# Nanobody Recognition of an HTH MerR-Type Domain-Containing Protein

The target is the HTH merR-type domain-containing protein from *Holzapfeliella floricola*.

Target sequence (possibly one domain of the full protein): MDEIKQRKSQPLLKISIVMELTGLTARQIRYYEDQKLINVYRTKGKQRLYSLNQVDILLIIKQHLSDGFNIEDIRAYFDSQKRQKKAVNDKQARRLLFDEMMNNSPFGSSNQHY

Starting nanobody, numbered sequentially along the chain: EVQLVESGGGLVQAGDSLRLSCTASGRTSFILFMAWFRQAPGKEREFVSVIRTILGLADYADSVRGRFSISADSAKNTVYLQMNSLKPEDTAVYYCAVQLIDIDNTYFSEDSIDHWGQGTQVTVSS

Computed backbone of the complex, before any changes:
Amino acid sequence: MDEIKQRKSQPLLKISIVMELTGLTARQIRYYEDQKLINVYRTKGKQRLYSLNQVDILLIIKQHLSDGFNIEDIRAYFDSQKRQKKAVNDKQARRLLFDEMMNNSPFGSSNQHY
Amino acid sequence: EVQLVESGGGLVQAGDSLRLSCTASGRTSFILFMAWFRQAPGKEREFVSVIRTILGLADYADSVRGRFSISADSAKNTVYLQMNSLKPEDTAVYYCAVQLIDIDNTYFSEDSIDHWGQGTQVTVSS
Repeated sequence: MDEIKQRKSQPLLKISIVMELTGLTARQIRYYEDQKLINVYRTKGKQRLYSLNQVDILLIIKQHLSDGFNIEDIRAYFDSQKRQKKAVNDKQARRLLFDEMMNNSPFGSSNQHY
Repeated sequence: EVQLVESGGGLVQAGDSLRLSCTASGRTSFILFMAWFRQAPGKEREFVSVIRTILGLADYADSVRGRFSISADSAKNTVYLQMNSLKPEDTAVYYCAVQLIDIDNTYFSEDSIDHWGQGTQVTVSS
């Protein structure tokens, strides 16, 4: 499972293959990179490489714009997603800290309470 | 936010067919996968079928391959599960599931499901 997920994220595809898979021009793909909607790996020779994850993102962008929406809507979605992930992680971290404090306190509500 | 409504469940005899449907509403333009899972009484929920919405690529659990077919009608934001040659073992609550695009991960998995439907009962009598 994790091996397949990691392989899909590996930057193995040249831009010509990405263009064939998505139907986008090189200019469009570079524009979405400039808008920070995808991340692109560069070799020592400055050649761009893309992952299968990035092909999926490009296809969603293409469909979203074809449906009459704009780039800002896509950015807002990804920004909201990042905020939700951070809030969950922060809540989980605070819960673990709270539980640790209660378990080690003579006044805690754990099994150590009498 | 995405809402899912399933329909099409019911009581049938072995060998019969049923067609389930699931309609998505809300922020549907970010849906990457739509899928069906099922849960029989006393068992864990299990994967049935998935469709990748933009490319129309489908996959199936081995237990249903060749009998079930998943399809999508993008104009209606609806996916269908055509269930043929039903067996008593197919008796379960069937759930529609949605995985949204994630900038970090586009791999399908049950752990990555963002929204679940309420479920529809399918009962196959012998």

Every structure and every change in binding described here was computed by a model; none was measured.

## L100F with D104A

The first candidate carried two CDR3 substitutions, L100F and D104A. In the starting nanobody, the parent here, L100 packed against target Y77, and D104 formed a salt bridge with target K85. The predicted outcome for binding was a large decline, and the parent was kept. The model could not settle on a reliable placement for this candidate, so the new contacts of F100 and A104 cannot be described. Alanine has no charge to offer K85, which may have contributed, but the effect of L100F cannot be separated from it.

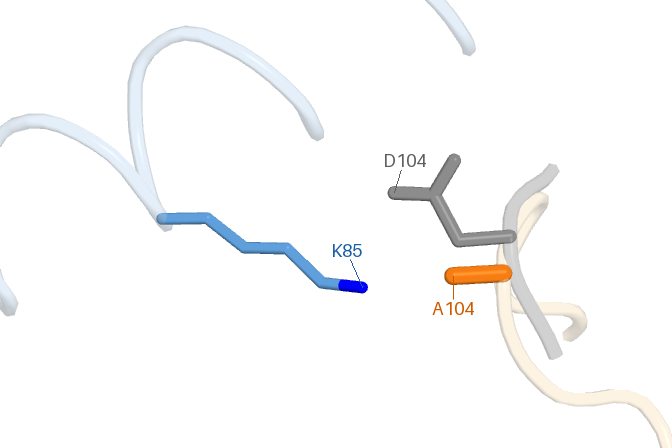
Close-up of D104A near target K85, with the old side chain in gray, the new one in orange and the target's residues in blue. These views use one predicted model apiece and draw its polar contacts as dashes; the description keeps to bonds found in a majority of the models.

## R27F with D102G

The next candidate combined R27F in CDR1 with D102G in CDR3. R27 made only slight contact with target Y77, whereas D102 lay against Q81 and formed a salt bridge with K85. Scored against the parent, the variant was predicted to bind worse, and neither substitution was carried forward. Its pose was too uncertain to read contacts from. Glycine has no side chain to replace the aspartate's charge, a likely cost beside a lysine, though R27F may also have played a part.

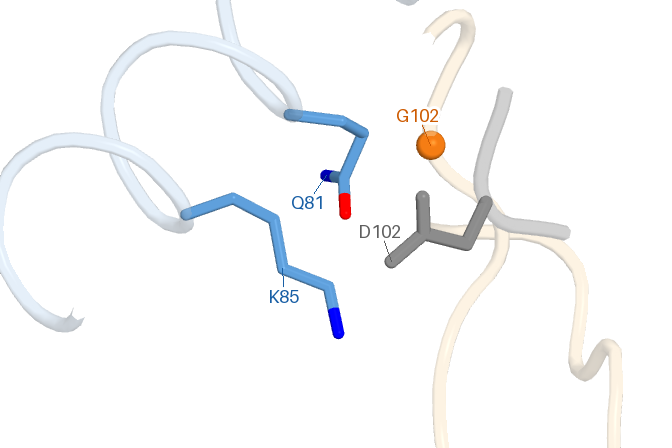
Close-up of D102G, with target residues Q81 and K85.

## I54A with T106D

I54A shortened a CDR2 side chain that packed on target L59 and I60. T106D altered a CDR3 residue that packed on N53 and D56, hydrogen-bonded to K8, N53 and D56, and made a further backbone hydrogen bond to K8. Introduced together, the substitutions were predicted to improve binding, and both entered the parent.

A54 kept its contact with L59 only. D106 made backbone hydrogen bonds to S9 and N53. The whole pose shifted: binder R52 moved away from the like-charged K8, packed on L52 and hydrogen-bonded to N53, while L55 gained contact with V55. The improvement probably owes more to this rearrangement than to the new side chains' own contacts, which were fewer.

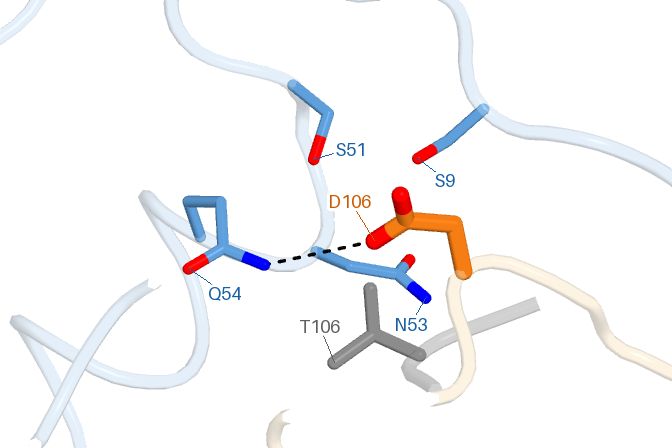
Close-up of T106D, with the old binder laid onto the new pose and target residues S9, S51, N53 and Q54.

## R52K with F108Y

In the new parent, R52 packed on target L52, hydrogen-bonded to N53 and formed a salt bridge with D56. F108 made a backbone-to-backbone hydrogen bond with R7. The candidate replaced them through R52K and F108Y. According to the prediction, it bound the target far worse than the parent, which stayed in place.

K52 retained the salt bridge but lost the other two contacts, and Y108 made only slight contact with K5. The pose also moved, and L55 lost its packing on V55 and D56. Positive charge alone was apparently not enough at position 52, although F108Y clouds the comparison.

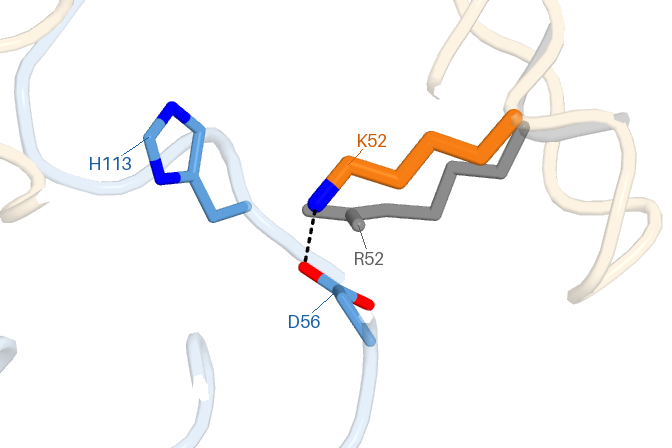
Close-up of R52K, with the old binder laid onto the new pose and target residue D56.

## I101L with D106P

Two CDR3 positions changed here, through I101L and D106P. I101 sat among target residues I57, I60, Y77 and F78, with backbone hydrogen bonds to Y77 and Q81. D106 held S9 and N53 through its backbone. For the I101L, D106P variant, predicted affinity decreased greatly relative to the parent, and both substitutions were dropped.

No dependable pose emerged. Proline has less capacity for backbone hydrogen bonding than other residues, so it may have been a poor fit where the backbone did the work. The contribution of I101L remains unknown.

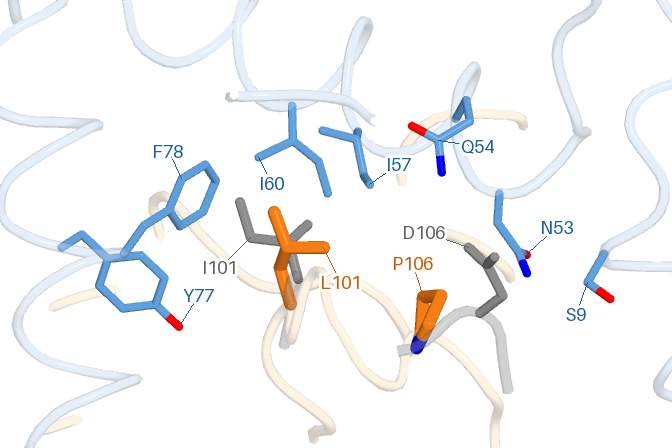
Close-up of I101L and D106P, with target residues S9, N53, Q54, I57, I60, Y77 and F78.

## L57N with D59E

This candidate changed the end of CDR2 through L57N and D59E. L57 lightly touched target L52, and D59 formed a salt bridge with R7. The predicted outcome for binding was a decline, so the parent was retained.

Neither N57 nor E59 held a lasting contact with the target, and binder F30 lost its packing on H64. Asparagine is more polar than leucine and probably suits a leucine neighbor less well. Glutamate kept the negative charge but not the salt bridge, suggesting that side-chain length matters there too.

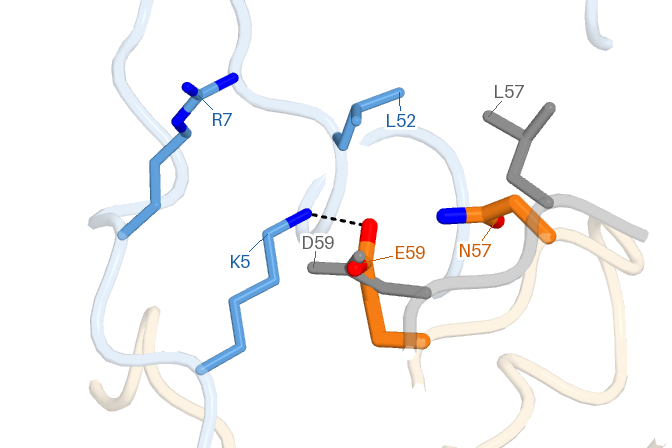
Close-up of L57N and D59E, with target residues K5, R7 and L52.

## D106T with D111S

D106T restored the starting residue at position 106, where the parent's aspartate made backbone hydrogen bonds to S9 and N53. It was paired with D111S, at a position without steady target contact. Scored against the parent, the variant was judged far worse in predicted binding, and D106 and D111 were kept.

T106 packed on N53 and hydrogen-bonded to it, while S111 still touched nothing steadily. The pose shifted, returning R52 to the neighborhood of like-charged K8 and costing it L52 and N53. L55 also lost V55, although Y107 gained packing on K5. The repulsion between R52 and K8 may explain part of the loss.

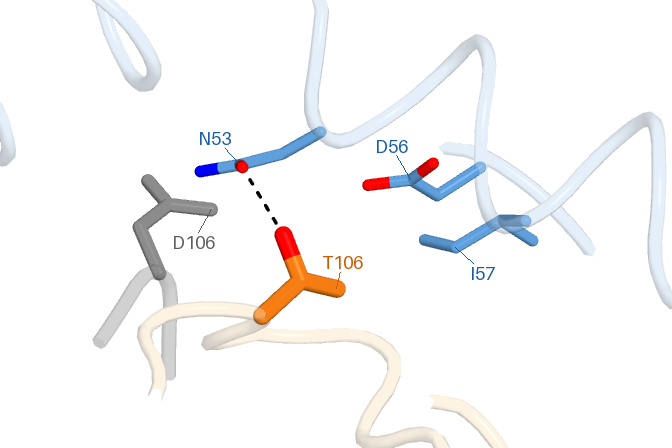
Close-up of D106T, with the old binder laid onto the new pose and target residues N53, D56 and I57.

## I101R with F108E

I101R placed a charged side chain where isoleucine had packed on target I57, I60, Y77 and F78. F108E changed the residue whose backbone hydrogen-bonded to that of R7. Together, these substitutions were predicted to impair binding severely, and the parent remained unchanged.

The model found no trustworthy placement, leaving the new contacts undefined. A charged arginine is likely to be unwelcome in so greasy a setting, but F108E was present as well.

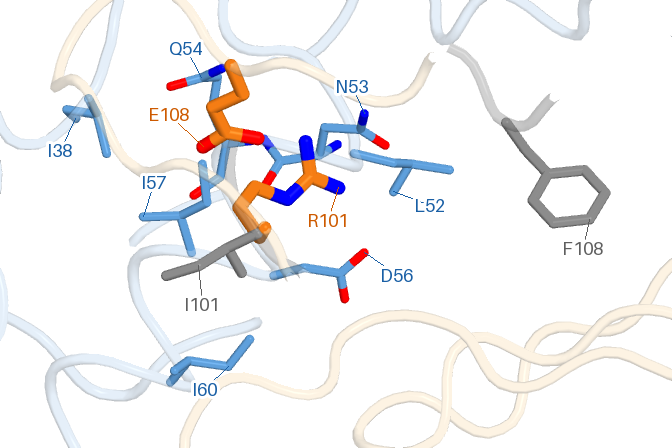
Close-up of I101R and F108E, with the variant laid onto the earlier design's pose and target residues including I57 and I60.

## R52M with I101A

R52M removed the charge from a residue that packed on target L52, hydrogen-bonded to N53 and formed a salt bridge with D56. I101A trimmed the side chain facing I57, I60, Y77 and F78. According to the prediction, the variant bound far worse than the parent, and neither substitution was adopted.

M52 packed on L52, N53 and D56 but made no polar contact. A101 kept only F78 and lost its backbone hydrogen bonds. In the shifted pose, S29, L32 and F33 gained contacts with H64, I57 and N53 respectively, while N105 lost N53 and Y107 lost K8. The loss of charge at 52 and of bulk at 101 both plausibly hurt.

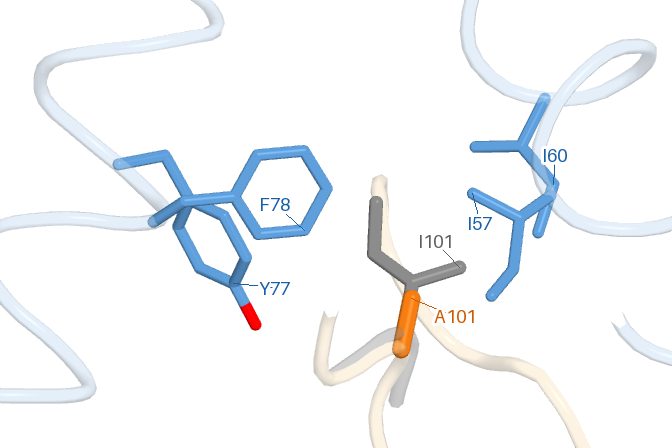
Close-up of I101A, with target residues I57, I60, Y77 and F78.

## F30L with I103M

In the parent, F30 packed on target H64, I74 and Y77. I103 packed on L37, I38, N39 and F78 and made a backbone hydrogen bond to N39. The candidate carried F30L and I103M. Its predicted affinity decreased relative to the parent, which was left as it was.

L30 kept only Y77. M103 kept L37 and F78, with its backbone hydrogen bond now going to N53. D102 gained a backbone hydrogen bond to N53, but R52 lost its own bond there. Leucine lacks phenylalanine's aromatic ring, a probable disadvantage beside H64 and Y77, though I103M may share the blame.

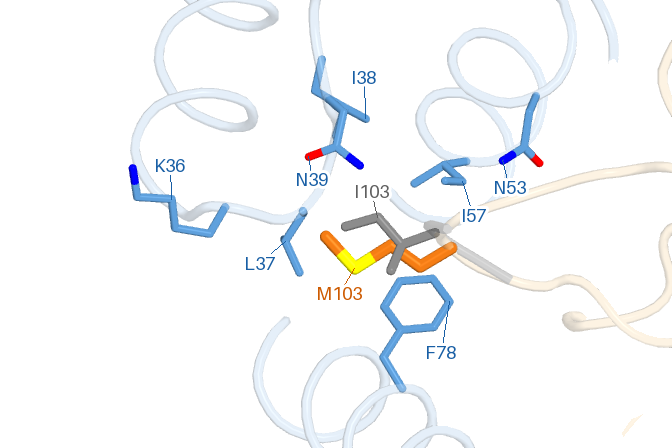
Close-up of I103M, with target residues including L37, I38, N39, N53 and F78.

## F33Y with D106E

F33Y changed a CDR1 residue that lightly touched target N53. D106E lengthened the acidic residue whose backbone hydrogen-bonded to S9 and N53. The predicted outcome for binding was a decline, and both original residues stayed.

Y33 had no steady contact. E106 packed on N53, but its backbone hydrogen bond now went to Q10. With the shift in pose, R52's side chain hydrogen-bonded to the backbone of L52, and Y107 lost K8. Glutamate carries the same charge as aspartate, so its extra length may have been the difficulty, if F33Y was not.

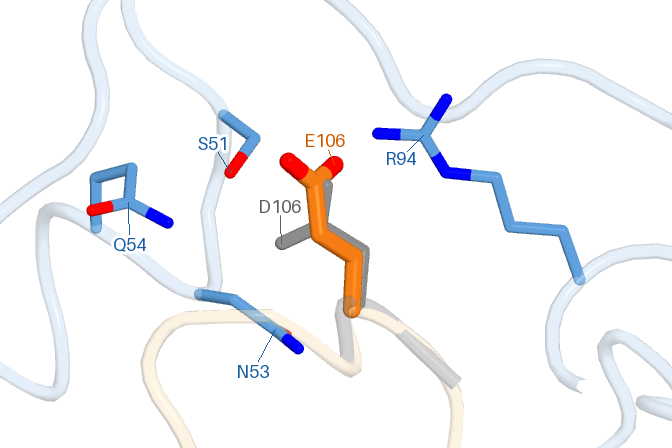
Close-up of D106E, with the old binder laid onto the new pose and target residues S51, N53, Q54 and R94.

## I101V with Y107E

I101V made a modest cut in the side chain packed among target I57, I60, Y77 and F78, whose backbone also bonded to Y77 and Q81. Y107E replaced an aromatic residue lying against Q6 and K8. Scored against the parent, the variant was judged better in predicted binding, and both substitutions were carried forward.

V101 kept I57 and F78 but lost the rest. E107 packed on Q6 and K8 and hydrogen-bonded to Q6. Elsewhere, S29 gained H64, F30 gained F78 and A54 gained D56, while I103 lost I38 and N105 lost N53. The glutamate's negative charge suits nearby K8, a likely source of benefit, but the effect of I101V was not isolated.

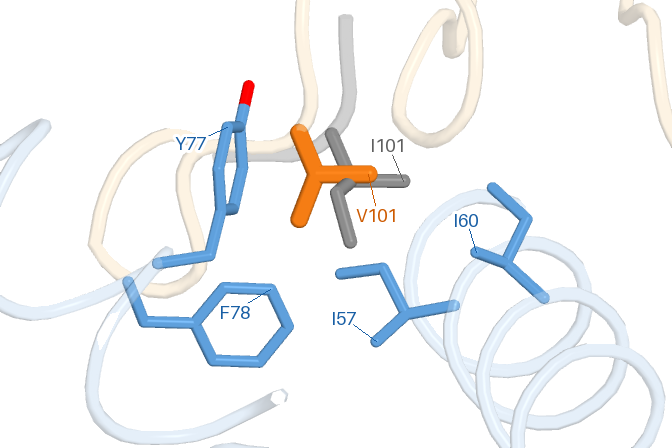
Close-up of I101V, with target residues I57, I60, Y77 and F78.

## D102Y with D104T

D102Y and D104T removed two acidic side chains from CDR3. D102 formed a salt bridge with target K85; D104 formed one with K82 and hydrogen-bonded to N39. Introduced together, they were predicted to impair binding greatly, so the parent kept both aspartates.

Y102 packed on Q81 and K85 and hydrogen-bonded to Q81, but T104 only grazed N39. V101 gained I60 and a backbone hydrogen bond to Y77, and I103 gained N39. Against this, A54 and L55 lost contacts with D56, and D59 lost its salt bridge with R7. The loss of two negative charges facing lysines is the probable cause.

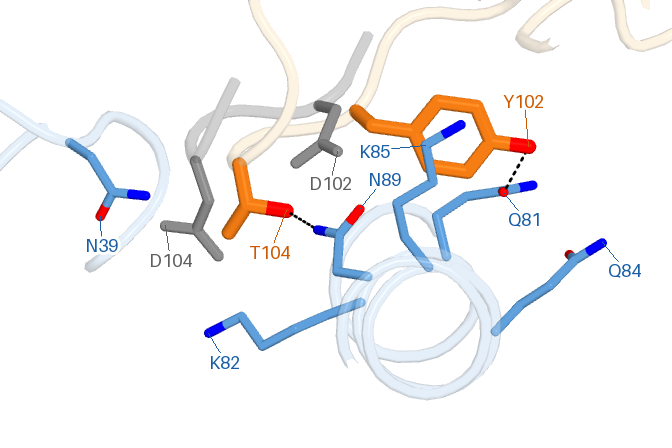
Close-up of D102Y and D104T, with target residues including N39, Q81, K82 and K85.

## L55T with Q99K

L55 packed on target V55, D56 and L59 and made a backbone hydrogen bond to D56, whereas Q99 had no steady contact. The candidate carried L55T and Q99K. According to the prediction, it bound about as well as the parent, which was not replaced.

T55 made only faint contact with D56 and L59, and K99 came near the like-charged K85. The pose shifted: I103 gained I38 and D106 gained N53, while F47 lost I4, D59 lost R7 and D106 lost S9. These contacts do not explain why binding was expected to hold steady.

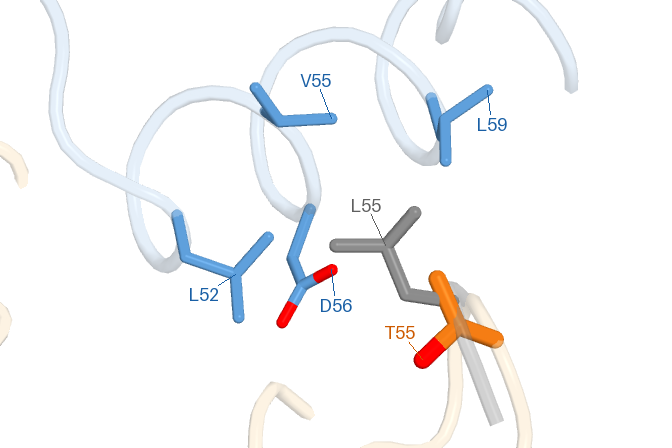
Close-up of L55T, with target residues L52, V55, D56 and L59.

## F30M with E107R

F30 now packed on target I60, H64, Y77 and F78, and E107 packed on Q6 and K8 with a hydrogen bond to Q6. The candidate altered both through F30M and E107R. Its predicted affinity decreased greatly relative to the parent, and neither substitution was retained.

M30 packed on I74 and Y77 only, and R107 lay near K5. In the shifted pose, V101, D102 and D104 gained contacts with Y77, Q81 and K85 respectively, but R52 lost its packing on L52 and D56, and A54 lost D56. Placing positive charge near K5 was probably unfavorable, and the loss of an aromatic ring may have added to the cost.

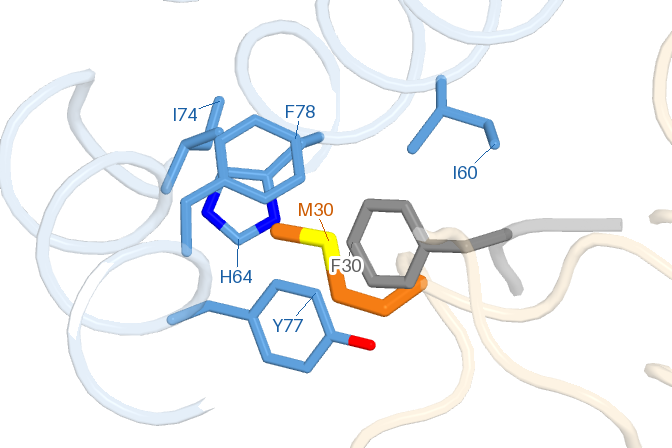
Close-up of F30M, with target residues I60, H64, I74, Y77 and F78.

## T53W with Q99K

This candidate joined T53W in CDR2 to Q99K in CDR3. Neither T53 nor Q99 had a steady contact with the target. The predicted outcome for binding was an improvement, and both substitutions entered the parent.

W53 still made no steady contact, and K99 lay near like-charged K85. L55 gained L52 and D106 gained packing on N53, while D59 lost its salt bridge with R7, D106 its backbone bond to S9 and E107 its hydrogen bond to Q6. The contacts leave the gain unexplained, and neither substitution can be credited with it.

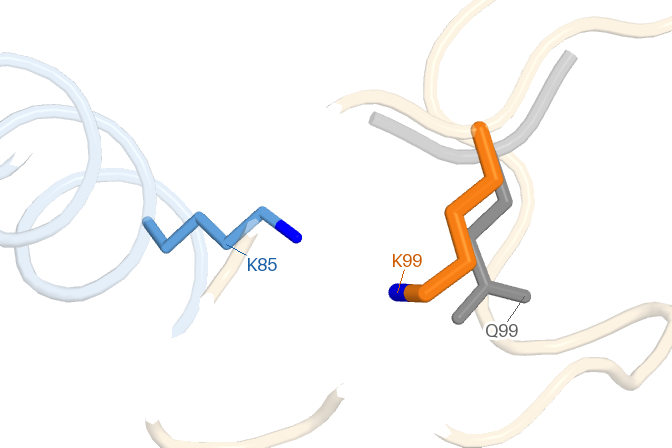
Close-up of Q99K, with target residue K85.

## F33S with I103T

F33S shortened a CDR1 side chain that lightly touched target N53. I103T changed a CDR3 residue that packed on L37 and F78 and made a backbone hydrogen bond to N39. Scored against the parent, the variant was judged far worse in predicted binding, and it was set aside.

S33 had no steady contact, yet T103 kept all the contacts listed for I103. The pose moved: L57 gained L52, but A54 and L55 lost contacts with D56, and D104 lost its hydrogen bond to N39. Threonine is more polar than isoleucine and may fill this greasy site less well, although F33S could also have contributed.

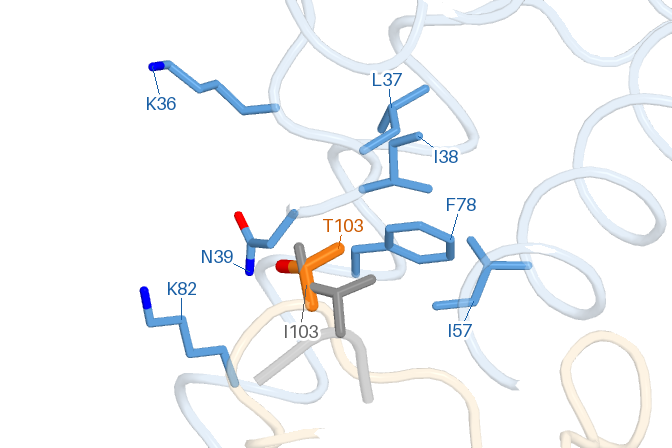
Close-up of I103T, with target residues including L37, N39, I57 and F78.

## The Final Design

The best design was the parent with T53W and Q99K added. It differs from the starting nanobody by T53W, I54A, Q99K, I101V, T106D and Y107E, and its predicted binding was far better than the start's.

Final nanobody sequence: EVQLVESGGGLVQAGDSLRLSCTASGRTSFILFMAWFRQAPGKEREFVSVIRWALGLADYADSVRGRFSISADSAKNTVYLQMNSLKPEDTAVYYCAVKLVDIDNDEFSEDSIDHWGQGTQVTVSS

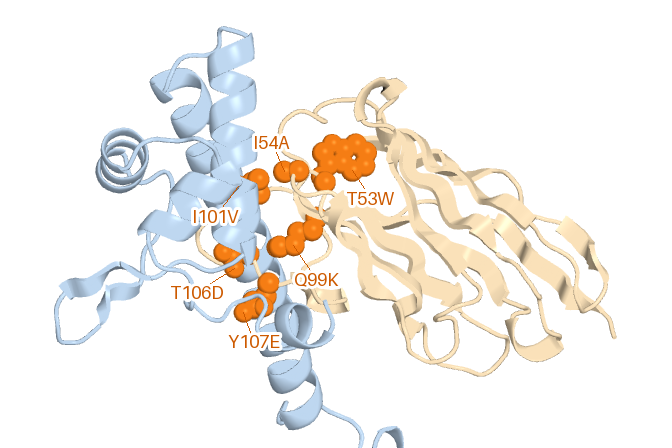
The whole final complex, with the target in pale blue, the binder in pale orange and the side chains that differ from the start as orange spheres.

## What This Target Wants from a Binder

The predictions favor a binder that pairs greasy side chains with well-placed charges. Position 30 favors phenylalanine, which packs on I60, H64, I74, Y77 and F78 in the final design; leucine and methionine both appeared in weaker candidates. Position 103 favors isoleucine against L37 and F78, with methionine and threonine faring worse. At 101, valine was accepted in an improved pair, while candidates with leucine, alanine or arginine declined. Every one of these comparisons included a second substitution.

Charge matters just as much. Acidic residues at 102 and 104 face K85 and K82, and every candidate that removed either was predicted to bind worse. Arginine at 52 combines a salt bridge to D56 with contacts to L52 and N53; neither lysine nor methionine reproduced the full set. Aspartate at 106 has the strongest support: threonine was replaced by it in an improved pair and did worse when restored, and candidates with proline or glutamate also declined. At 107, glutamate was favored over tyrosine and arginine, again in paired comparisons.

The main things to avoid are losing the acidic residues that face lysines, adding positive charge at 107 and placing a charge at 101. Some lessons remain open. K99 was tolerated near K85, but its own effect is unknown, as is that of W53. The salt bridge from D59 to R7 was absent from the final design, so it appears helpful at most, not essential.